The starting design was a nanobody modelled against the pleckstrin homology domain of opy1, a protein from Schizosaccharomyces pombe.

Target: RVLKSGWLIKKGHATSTKKQLWAVLRRDQLSFYKDEKEYKTKFIFPTQDISAVAYYKEKSPKTFFLYLNEKIIRLIATSNEDAEEWVHVLRSTTG

Starting nanobody: QVQLVESGGGVVQAGGSLRLSCAASGSNIAIDYMAWYRQAPGNVRRLVAAIESGDGSTNYEDSVRGRFTISRDNAENTVSLQMNSLKPEDTAIYYCNVHYINLARQTFKASWGQGTQVTVSS

Modelled complex:
């Protein structure tokens, strides 16, 4: 049902903005909420819309990118291990 | 690898204008962000302006705000820097910087152009 959940930071590059969101991955969707109570949805994406999960741990071990609908979402996990788990489960779910 | 082709540099009188252009090409890439940096003699390379490919958000160095405009042509993967009201202090080598995802390898990288000289005379 829930494959993985946890805090991720969604970061803009040029504007240096960042927003901490509670992310929840299910087989069919990736959802982002204000907090772990999941009452207020910020973003929802069908997992079929994610065409790449970009990660390069040697350069930035906590950061990964989602390519969906020709847009890039930059995400920062709470630890190196958490980033690796997110990338693994996302690639298994979308690929 | 992404190839970057910069153009538009040159010599101009103070108060004049120049437009820099940088075209990014490569297969299986998605551009995350494009930027211009500059390096004046005796100084470190510093950000001038950047633009995100997603929402088009921009960021400018304080000294160029209101005079320079960064823009992007998504269809051409081209970033431009319109430089108006040029001052001698703007004299520098200007470098294009591109951050991108390699879709085939599912990694991310940054590339730099070779630089283009801008000289503003009094």
């Amino acid at each position: 049902r829930v494959l993985k959940s946890g805090w991720l930071i969604k970061k803009g590059h040029a504007t240096s903005t960042k927003k901490q969101l509670w992310a929840v991955l299910r087989r069919d969707q990736l959802s982002f909420y204000k907090d772990e109570k999941e009452y207020k949805t910020k973003f929802i994406f069908p997992t079929q819309d994610i065409s790449a999960v970009a990660y390069y741990k040697e350069k930035s071990p906590k950061t990964f990118f989602l390519y969906l609908n020709e847009k890039i979402i930059r995400l920062i996990a709470t630890s190196n291990e958490d980033a690796e788990e997110w990338v693994h489960v996302l690639r298994s779910t979308t690929g | 690898q992404v190839q970057l082709v910069e153009s538009g540099g040159g010599v101009v009188q103070a108060g004049g204008s120049l437009r820099l252009s940088c075209a990014a090409s490569g297969s299986n890439i998605a551009i995350d962000y494009m930027a211009w940096y500059r390096q004046a003699p005796g100084n470190v390379r510093r950000l001038v302006a950047a633009i995100e490919s997603g929402d088009g958000s921009t960021n400018y160095e304080d000294s160029v705000r209101g005079r320079f405009t960064i823009s992007r042509d998504n269809a051409e993967n081209t970033v431009s820097l319109q430089m108006n009201s040029l001052k001698p202090e703007d004299t520098a080598i200007y470098y294009c910087n591109v951050h991108y995802i390699n879709l085939a390898r599912q990694t991310f990288k940054a590339s730099w152009g070779q630089g283009t000289q801008v000289t503003v005379s009094s």

Numbering runs sequentially along each chain, without an antibody scheme. The structures were computed, as was every verdict on binding, and nothing was measured.

The nanobody's CDR3 lay along the target's Ala52 to Tyr56 stretch and reached its Phe65, Tyr67 and Ile72. CDR1 also touched Ile72 and formed a salt bridge with the target's Arg74, while CDR2 met the target's Gly12 to Thr15 loop. Each round mutated the parent sequence, the best nanobody so far, which was replaced only when a variant was predicted to bind better.

## Round 1

Gly54 to Ser changed a residue with no steady contact, while Ile101 to Val shortened one packed against the target's Ala54, Phe65 and Ile72. Binding was predicted to stay about the same. Val101 kept those partners and Ser54 only grazed the target's Lys71 and Ile72, suggesting that the hydrophobic patch accepted a smaller branched side chain.

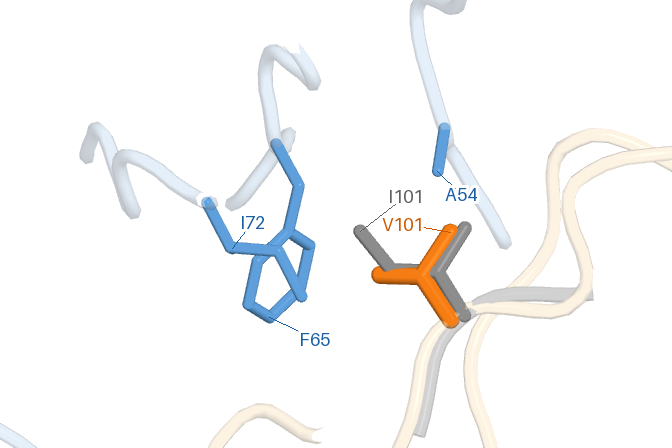
Ile101 to Val beside the target's Ala54, Phe65 and Ile72, with the old side chain gray, the new one orange and target residues blue. In every panel, a dashed line is a polar contact in that particular model; only those that persist from model to model count as bonds in the text.

## Round 2

Tyr33 to Ile, Thr58 to Ala and Ile101 to Asp came together. Tyr33 had rested on the target's His13, Thr58 had no steady partner, and Ile101 had covered the hydrophobic patch. The trio was predicted to impair binding severely, and no reliable pose emerged. Burying a carboxylate is costly, making Asp101 a plausible but unproven cause.

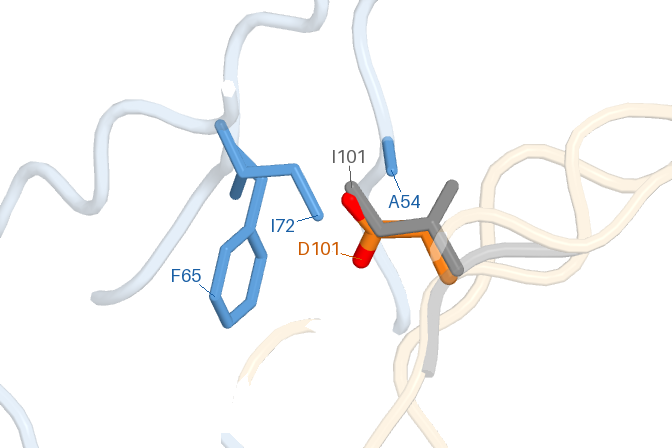
Ile101 to Asp, laid onto the parent's pose, near the target's Ala54, Phe65 and Ile72.

## Round 3

Tyr33 to Phe removed a hydroxyl beside the target's His13, and Ile101 to Leu moved a branch point over the patch. These mutations were predicted to diminish binding greatly. The complex could not be placed with confidence, so no contacts explained why such conservative changes fared poorly.

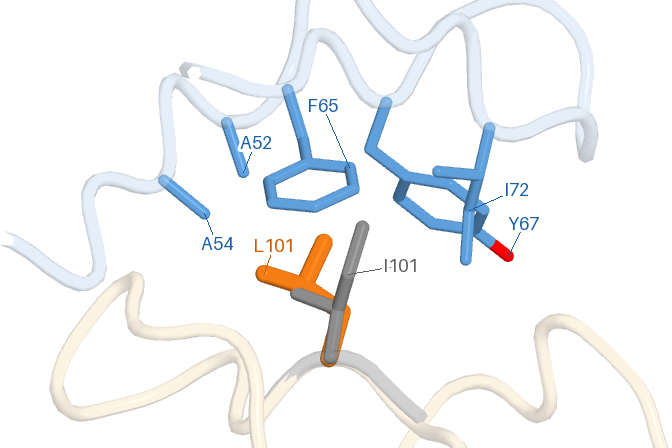
Ile101 to Leu among the target's Ala54, Phe65, Tyr67 and Ile72.

## Round 4

Tyr33 to His was paired with Leu103 to Val, at residues touching the target's His13 and Tyr67, respectively. The pair was predicted to impair binding sharply, leaving the pose uncertain. Both side chains were smaller and may have covered their aromatic partners less well.

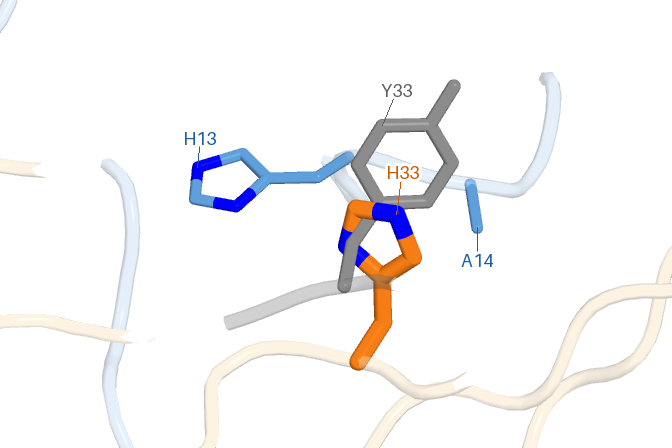
Tyr33 to His near the target's His13 and Ala14.

## Round 5

Phe108 to Tyr altered a ring packed against the target's Tyr55, Tyr56, Lys59, Ser60 and Phe65, and Ala110 to Glu added charge where there had been no steady contact. This variant was predicted to improve binding and became the parent sequence.

Glu110 formed a salt bridge with the target's Lys59. Tyr108 stayed against Tyr56 and Phe65 and made a backbone-to-backbone hydrogen bond with Tyr55, taking that role from the nanobody's Gln106. Ile101 lost touch with the target's Phe65. The new charge pair may have helped, though neither mutation was tested alone.

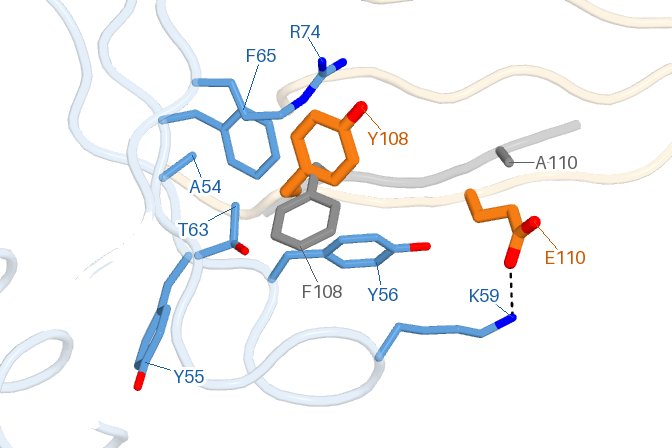
Phe108 to Tyr and Ala110 to Glu with the target's Tyr55, Tyr56, Lys59 and Phe65.

## Round 6

Asp32 to Ala removed the acid that touched the target's Ile72 and paired with its Arg74, while His99 to Glu replaced a contact with its Tyr56. Predicted binding was essentially unchanged. Ala32 packed against the target's His13 and Ile72, and Glu99 took over the bridge to Arg74, so one charge pair may simply have replaced another.

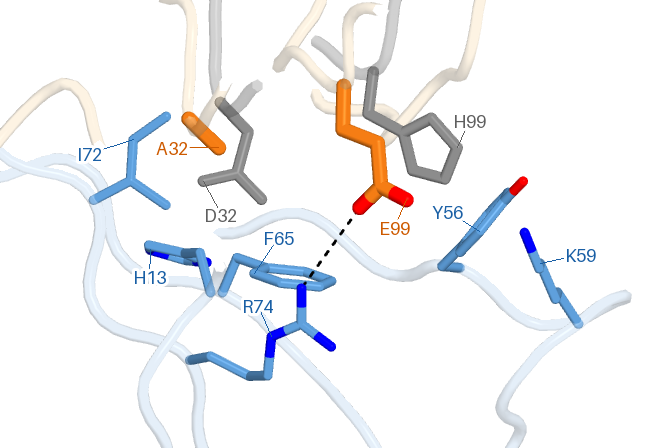
Asp32 to Ala and His99 to Glu around the target's His13, Tyr56, Ile72 and Arg74.

## Round 7

Gln106 to Tyr replaced a residue that touched the target's Ala52 and hydrogen-bonded to its Val53 and Arg91. Tyr108 to Phe restored the original ring beside the target's Tyr56 and Phe65. Together they were predicted to diminish binding drastically, with no dependable pose. Since Phe108 had been accommodated earlier, suspicion fell on exchanging glutamine's slender amide for a bulky ring.

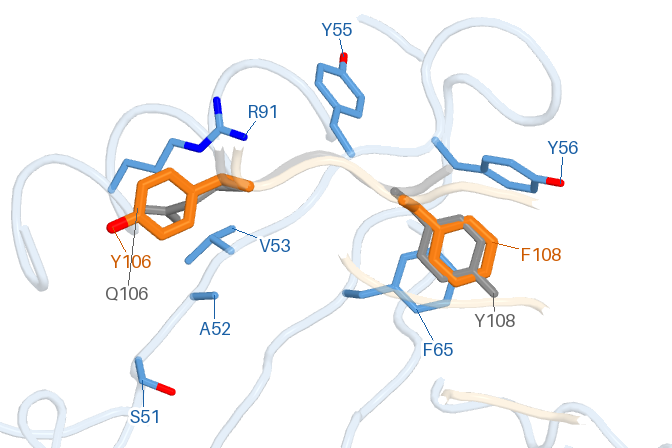
Gln106 to Tyr and Tyr108 to Phe near the target's Ala52, Val53, Tyr56, Phe65 and Arg91.

## Round 8

Asp32 to Ala returned, joined by Glu52 to Asp and Gly54 to Asn. Asp32 had engaged the target's Ile72 and Arg74, Glu52 had leaned on its His13, and Gly54 had no steady partner. The combination was predicted to boost binding, and all three mutations were carried forward.

Ala32 packed against the target's His13 and Ile72, while Asp52 hydrogen-bonded to the His13 backbone. Asn54 bonded through its own backbone to the target's Lys71 and through its side chain to the Ile72 backbone. The nanobody's Asn59 also bonded to the backbone of the target's Ala14. Short polar side chains apparently suited these exposed backbone groups, perhaps outweighing the lost salt bridge.

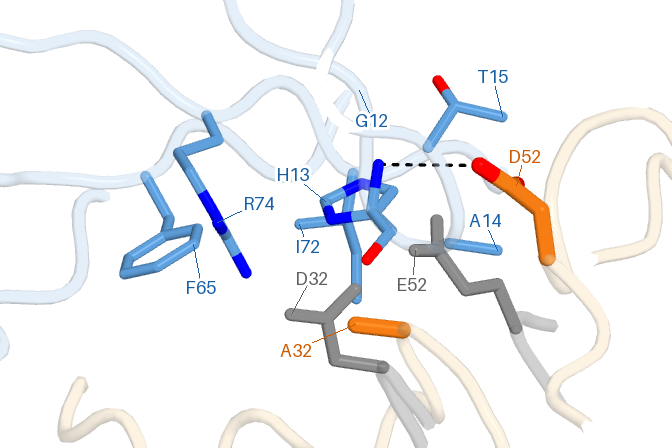
Glu52 to Asp and Asp32 to Ala near the target's His13, Ala14, Ile72 and Arg74.

## Round 9

Asn54 to Asp put a charge against the target's Lys71 and Ile72, and Thr107 to Pro changed a residue that just brushed its Ala54 and Tyr55. The result was predicted to impair binding heavily. Asp54 kept the Ile72 bond but lost the one to Lys71, and the nanobody's Gln106 lost its bond to the target's Arg91. Proline restricts the backbone and may have strained CDR3.

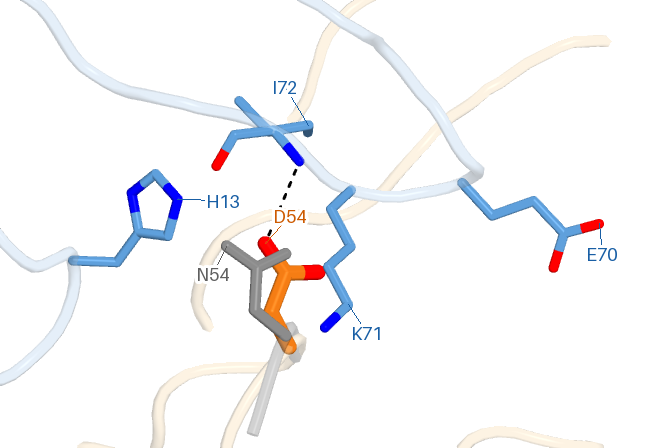
Asn54 to Asp beside the target's Lys71 and Ile72.

## Round 10

Asp52 to Tyr and Asn59 to Ser replaced residues bonded to the backbone of the target's His13 and Ala14, respectively. Little change in binding was predicted. Both bonds and some CDR1 packing disappeared, but Tyr52 lay against His13 and Ala14, where its broad ring may have compensated.

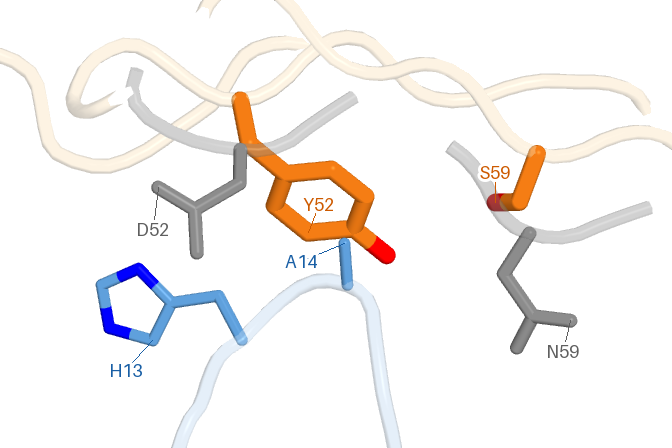
Asp52 to Tyr and Asn59 to Ser at the target's His13 and Ala14.

## Round 11

Ala30 to Lys enlarged a residue nestled against the target's Tyr67 and Ile72, and Ile101 to His changed one lying on its Ala54 and Ile72. This pairing was predicted to diminish binding steeply. No trustworthy pose was found, possibly because larger, more polar groups fitted this hydrophobic surface badly.

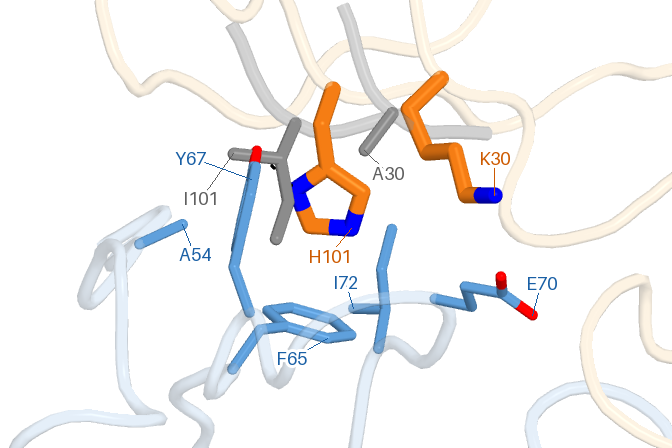
Ile101 to His and Ala30 to Lys around the target's Ala54, Tyr67 and Ile72.

## Round 12

Ala32 to Pro accompanied Ile101 to Asn. Both old residues had touched the target's Ile72, with Ala32 also meeting its His13 and Ile101 its Ala54. The mutations were predicted to impair binding greatly. Pro32 kept its partners, but Asn101 left the patch to hydrogen-bond with the target's Tyr67, and the nanobody's Tyr108 lost its backbone bond to the target's Tyr55. The new polar contact probably could not repay the lost packing.

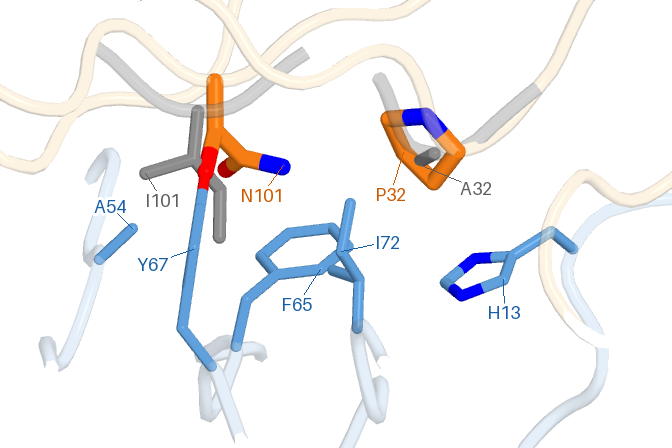
Ile101 to Asn and Ala32 to Pro near the target's His13, Ala54, Tyr67 and Ile72.

## Round 13

Asp52 to Asn neutralized the group bonded to the target's His13 backbone, and Leu103 to Ser shrank the side chain on its Tyr67. These changes were predicted to diminish binding severely, and the pose became unreliable. As in round 4, reduced cover over Tyr67 was one possible cause.

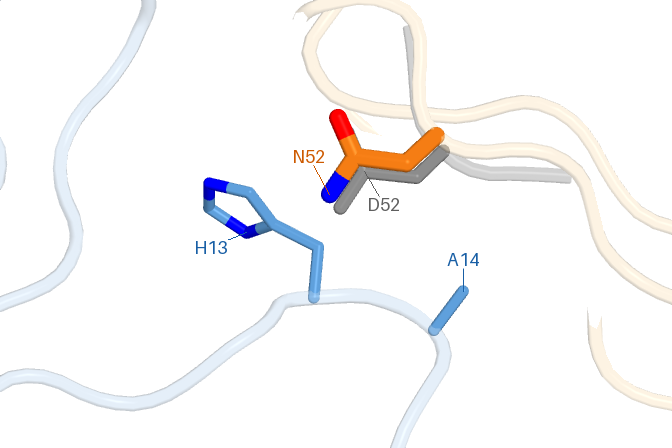
Asp52 to Asn beside the target's His13 and Ala14.

## Round 14

Ile31 to Leu altered a glancing contact with the target's Ile72, while Tyr108 to Leu removed the ring against its Tyr56 and Phe65. The variant was predicted to impair binding. Leu31 remained peripheral, and Leu108 held only Phe65, losing Tyr56 and the backbone bond to Tyr55. A flat aromatic side chain seemed to span this site better.

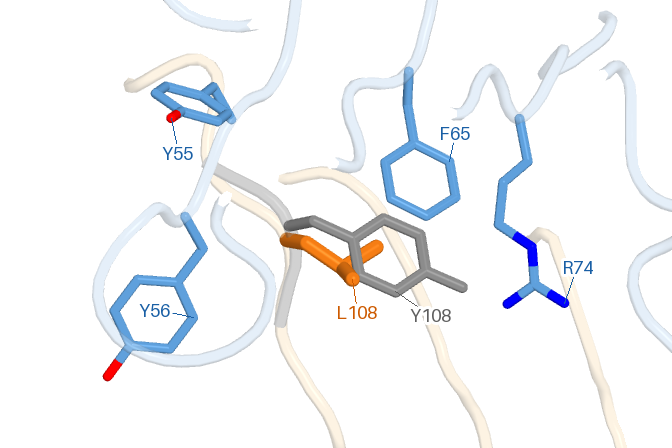
Tyr108 to Leu among the target's Tyr55, Tyr56, Phe65 and Arg74.

## Round 15

Tyr33 to Leu changed the ring on the target's His13, and His99 to Glu replaced a residue now only skimming its Tyr56. Predicted to improve binding, this variant became the parent sequence.

Leu33 packed against the target's His13 and Ala14. Glu99 formed a salt bridge with the target's Arg74, which also gained a hydrogen bond from the nanobody's Tyr108. Unlike in round 6, the parent had no acid paired with Arg74, so the bridge may have been a net gain, although Leu33 could share the credit.

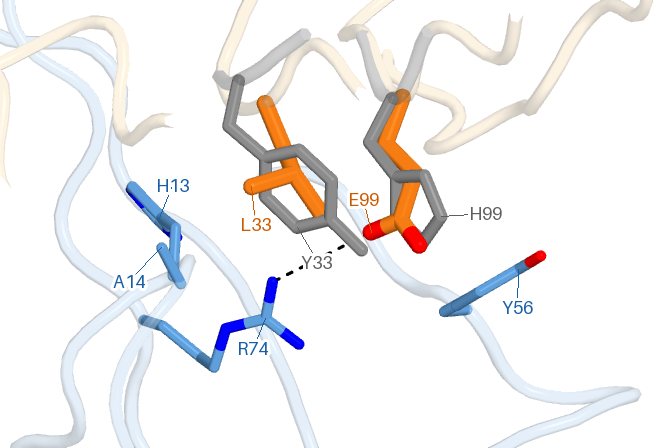
Tyr33 to Leu and His99 to Glu with the target's His13, Ala14, Tyr56 and Arg74.

## Round 16

Ala104 to Arg and Arg105 to Ser changed CDR3 residues with no steady target contact. They were predicted to leave binding much as it was. Neither replacement engaged the target, which probably explained the tolerance.

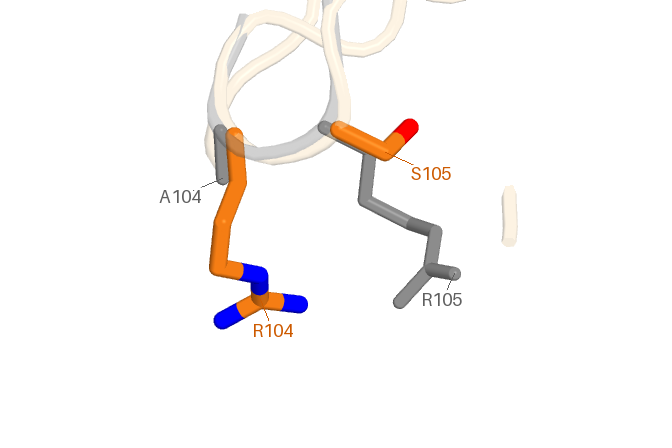
Ala104 to Arg and Arg105 to Ser, with no target residue close enough to draw.

## Round 17

Asn54 to Val removed the amide bonded to the target's Ile72 backbone, and Leu103 to Tyr enlarged the residue on its Tyr67. The pair was predicted to diminish binding. Tyr103 still met Tyr67, and Val54 touched the target's Lys71, but valine's side chain cannot hydrogen-bond. Losing that bond, along with those from Asp52 to the target's His13 and Tyr108 to its Tyr55, likely contributed.

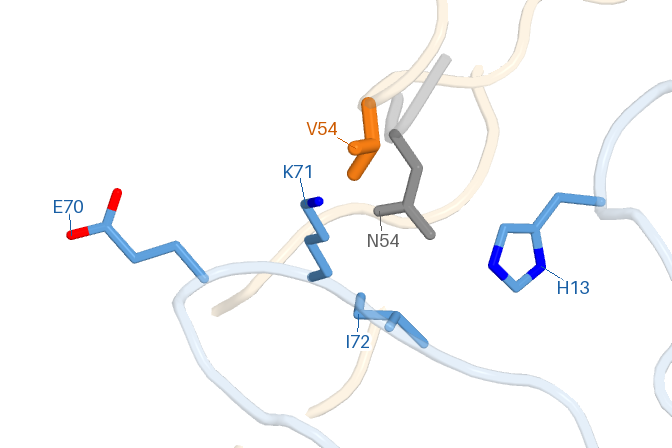
Asn54 to Val beside the target's Lys71 and Ile72.

## Round 18

Ala32 to Gly removed a methyl packed against the target's His13 and Ile72, while Ile51 to Leu altered a faint contact with its Ala14. This was predicted to impair binding. Leu51 stayed marginal and Gly32 only brushed its partners. The nanobody's Asn54 gained a bond to the target's His13, but Tyr108 lost its bond to Arg74. The methyl may have filled a useful space.

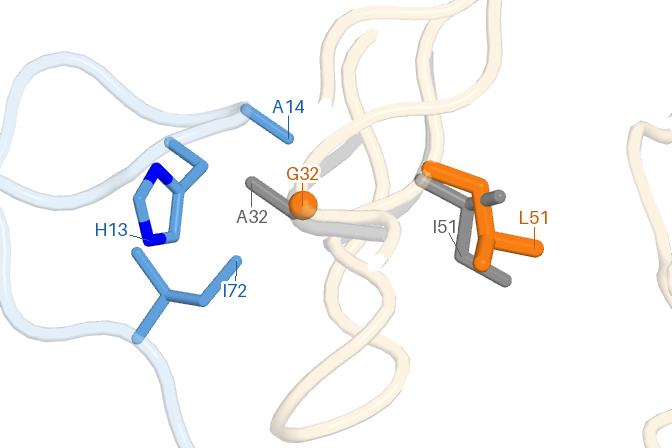
Ala32 to Gly and Ile51 to Leu near the target's His13, Ala14 and Ile72.

## Round 19

Asp52 to Asn, at the target's His13, was combined with Ile101 to Gln, over its Ala54 and Ile72. The mutations were predicted to diminish binding sharply, and no credible pose remained. A polar group on the hydrophobic patch was again a suspect, but so was Asn52, which had also appeared in round 13.

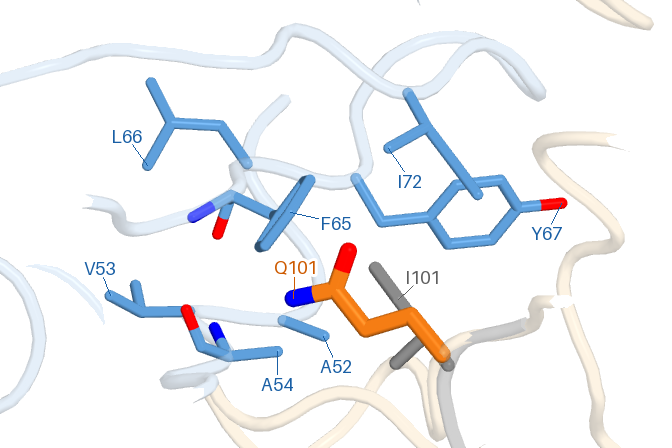
Ile101 to Gln, laid onto the parent's pose, near the target's Ala54, Phe65, Tyr67 and Ile72.

## What the target wants

The best design came from round 15 and retained the mutations of rounds 5 and 8. It had a confidently modelled interface and was predicted to bind far better than the start.

Final nanobody: QVQLVESGGGVVQAGGSLRLSCAASGSNIAIALMAWYRQAPGNVRRLVAAIDSNDGSTNYEDSVRGRFTISRDNAENTVSLQMNSLKPEDTAIYYCNVEYINLARQTYKESWGQGTQVTVSS

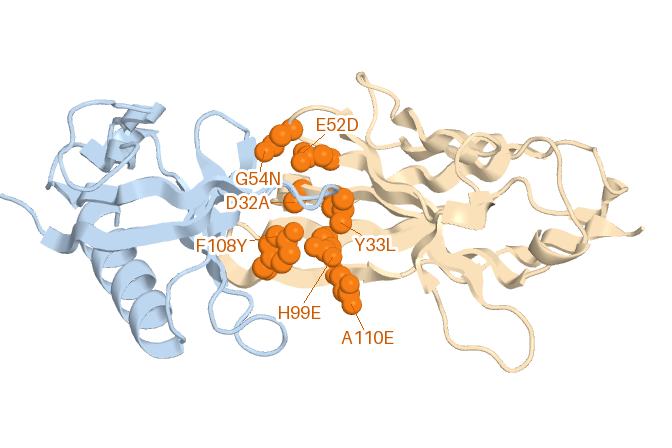
The final complex, with the target pale blue, the nanobody pale orange and side chains that differ from the start as orange spheres.

The predictions favored compact hydrophobic residues over the target's Ala54, Tyr67 and Ile72: Ala30, Ala32, Leu103 and Ile101, with valine tolerated at 101. They favored an aromatic Tyr108 against the target's Tyr56 and Phe65, and Leu33 against its His13 and Ala14. Around these, the nanobody's Asp52, Asn54, Asn59 and Gln106 bonded to exposed target backbone, while Glu99 and Glu110 paired with the target's Arg74 and Lys59. Positions 104 and 105 appeared free to vary.

Because mutations came in groups, the cautions remained inferences. The predictions argued against polar residues or leucine at 101, smaller residues at 103, a bulky ring at 106, proline at 107 and leucine at 108. They also disfavored lysine at 30, glycine at 32, asparagine at 52, and aspartate or valine at 54.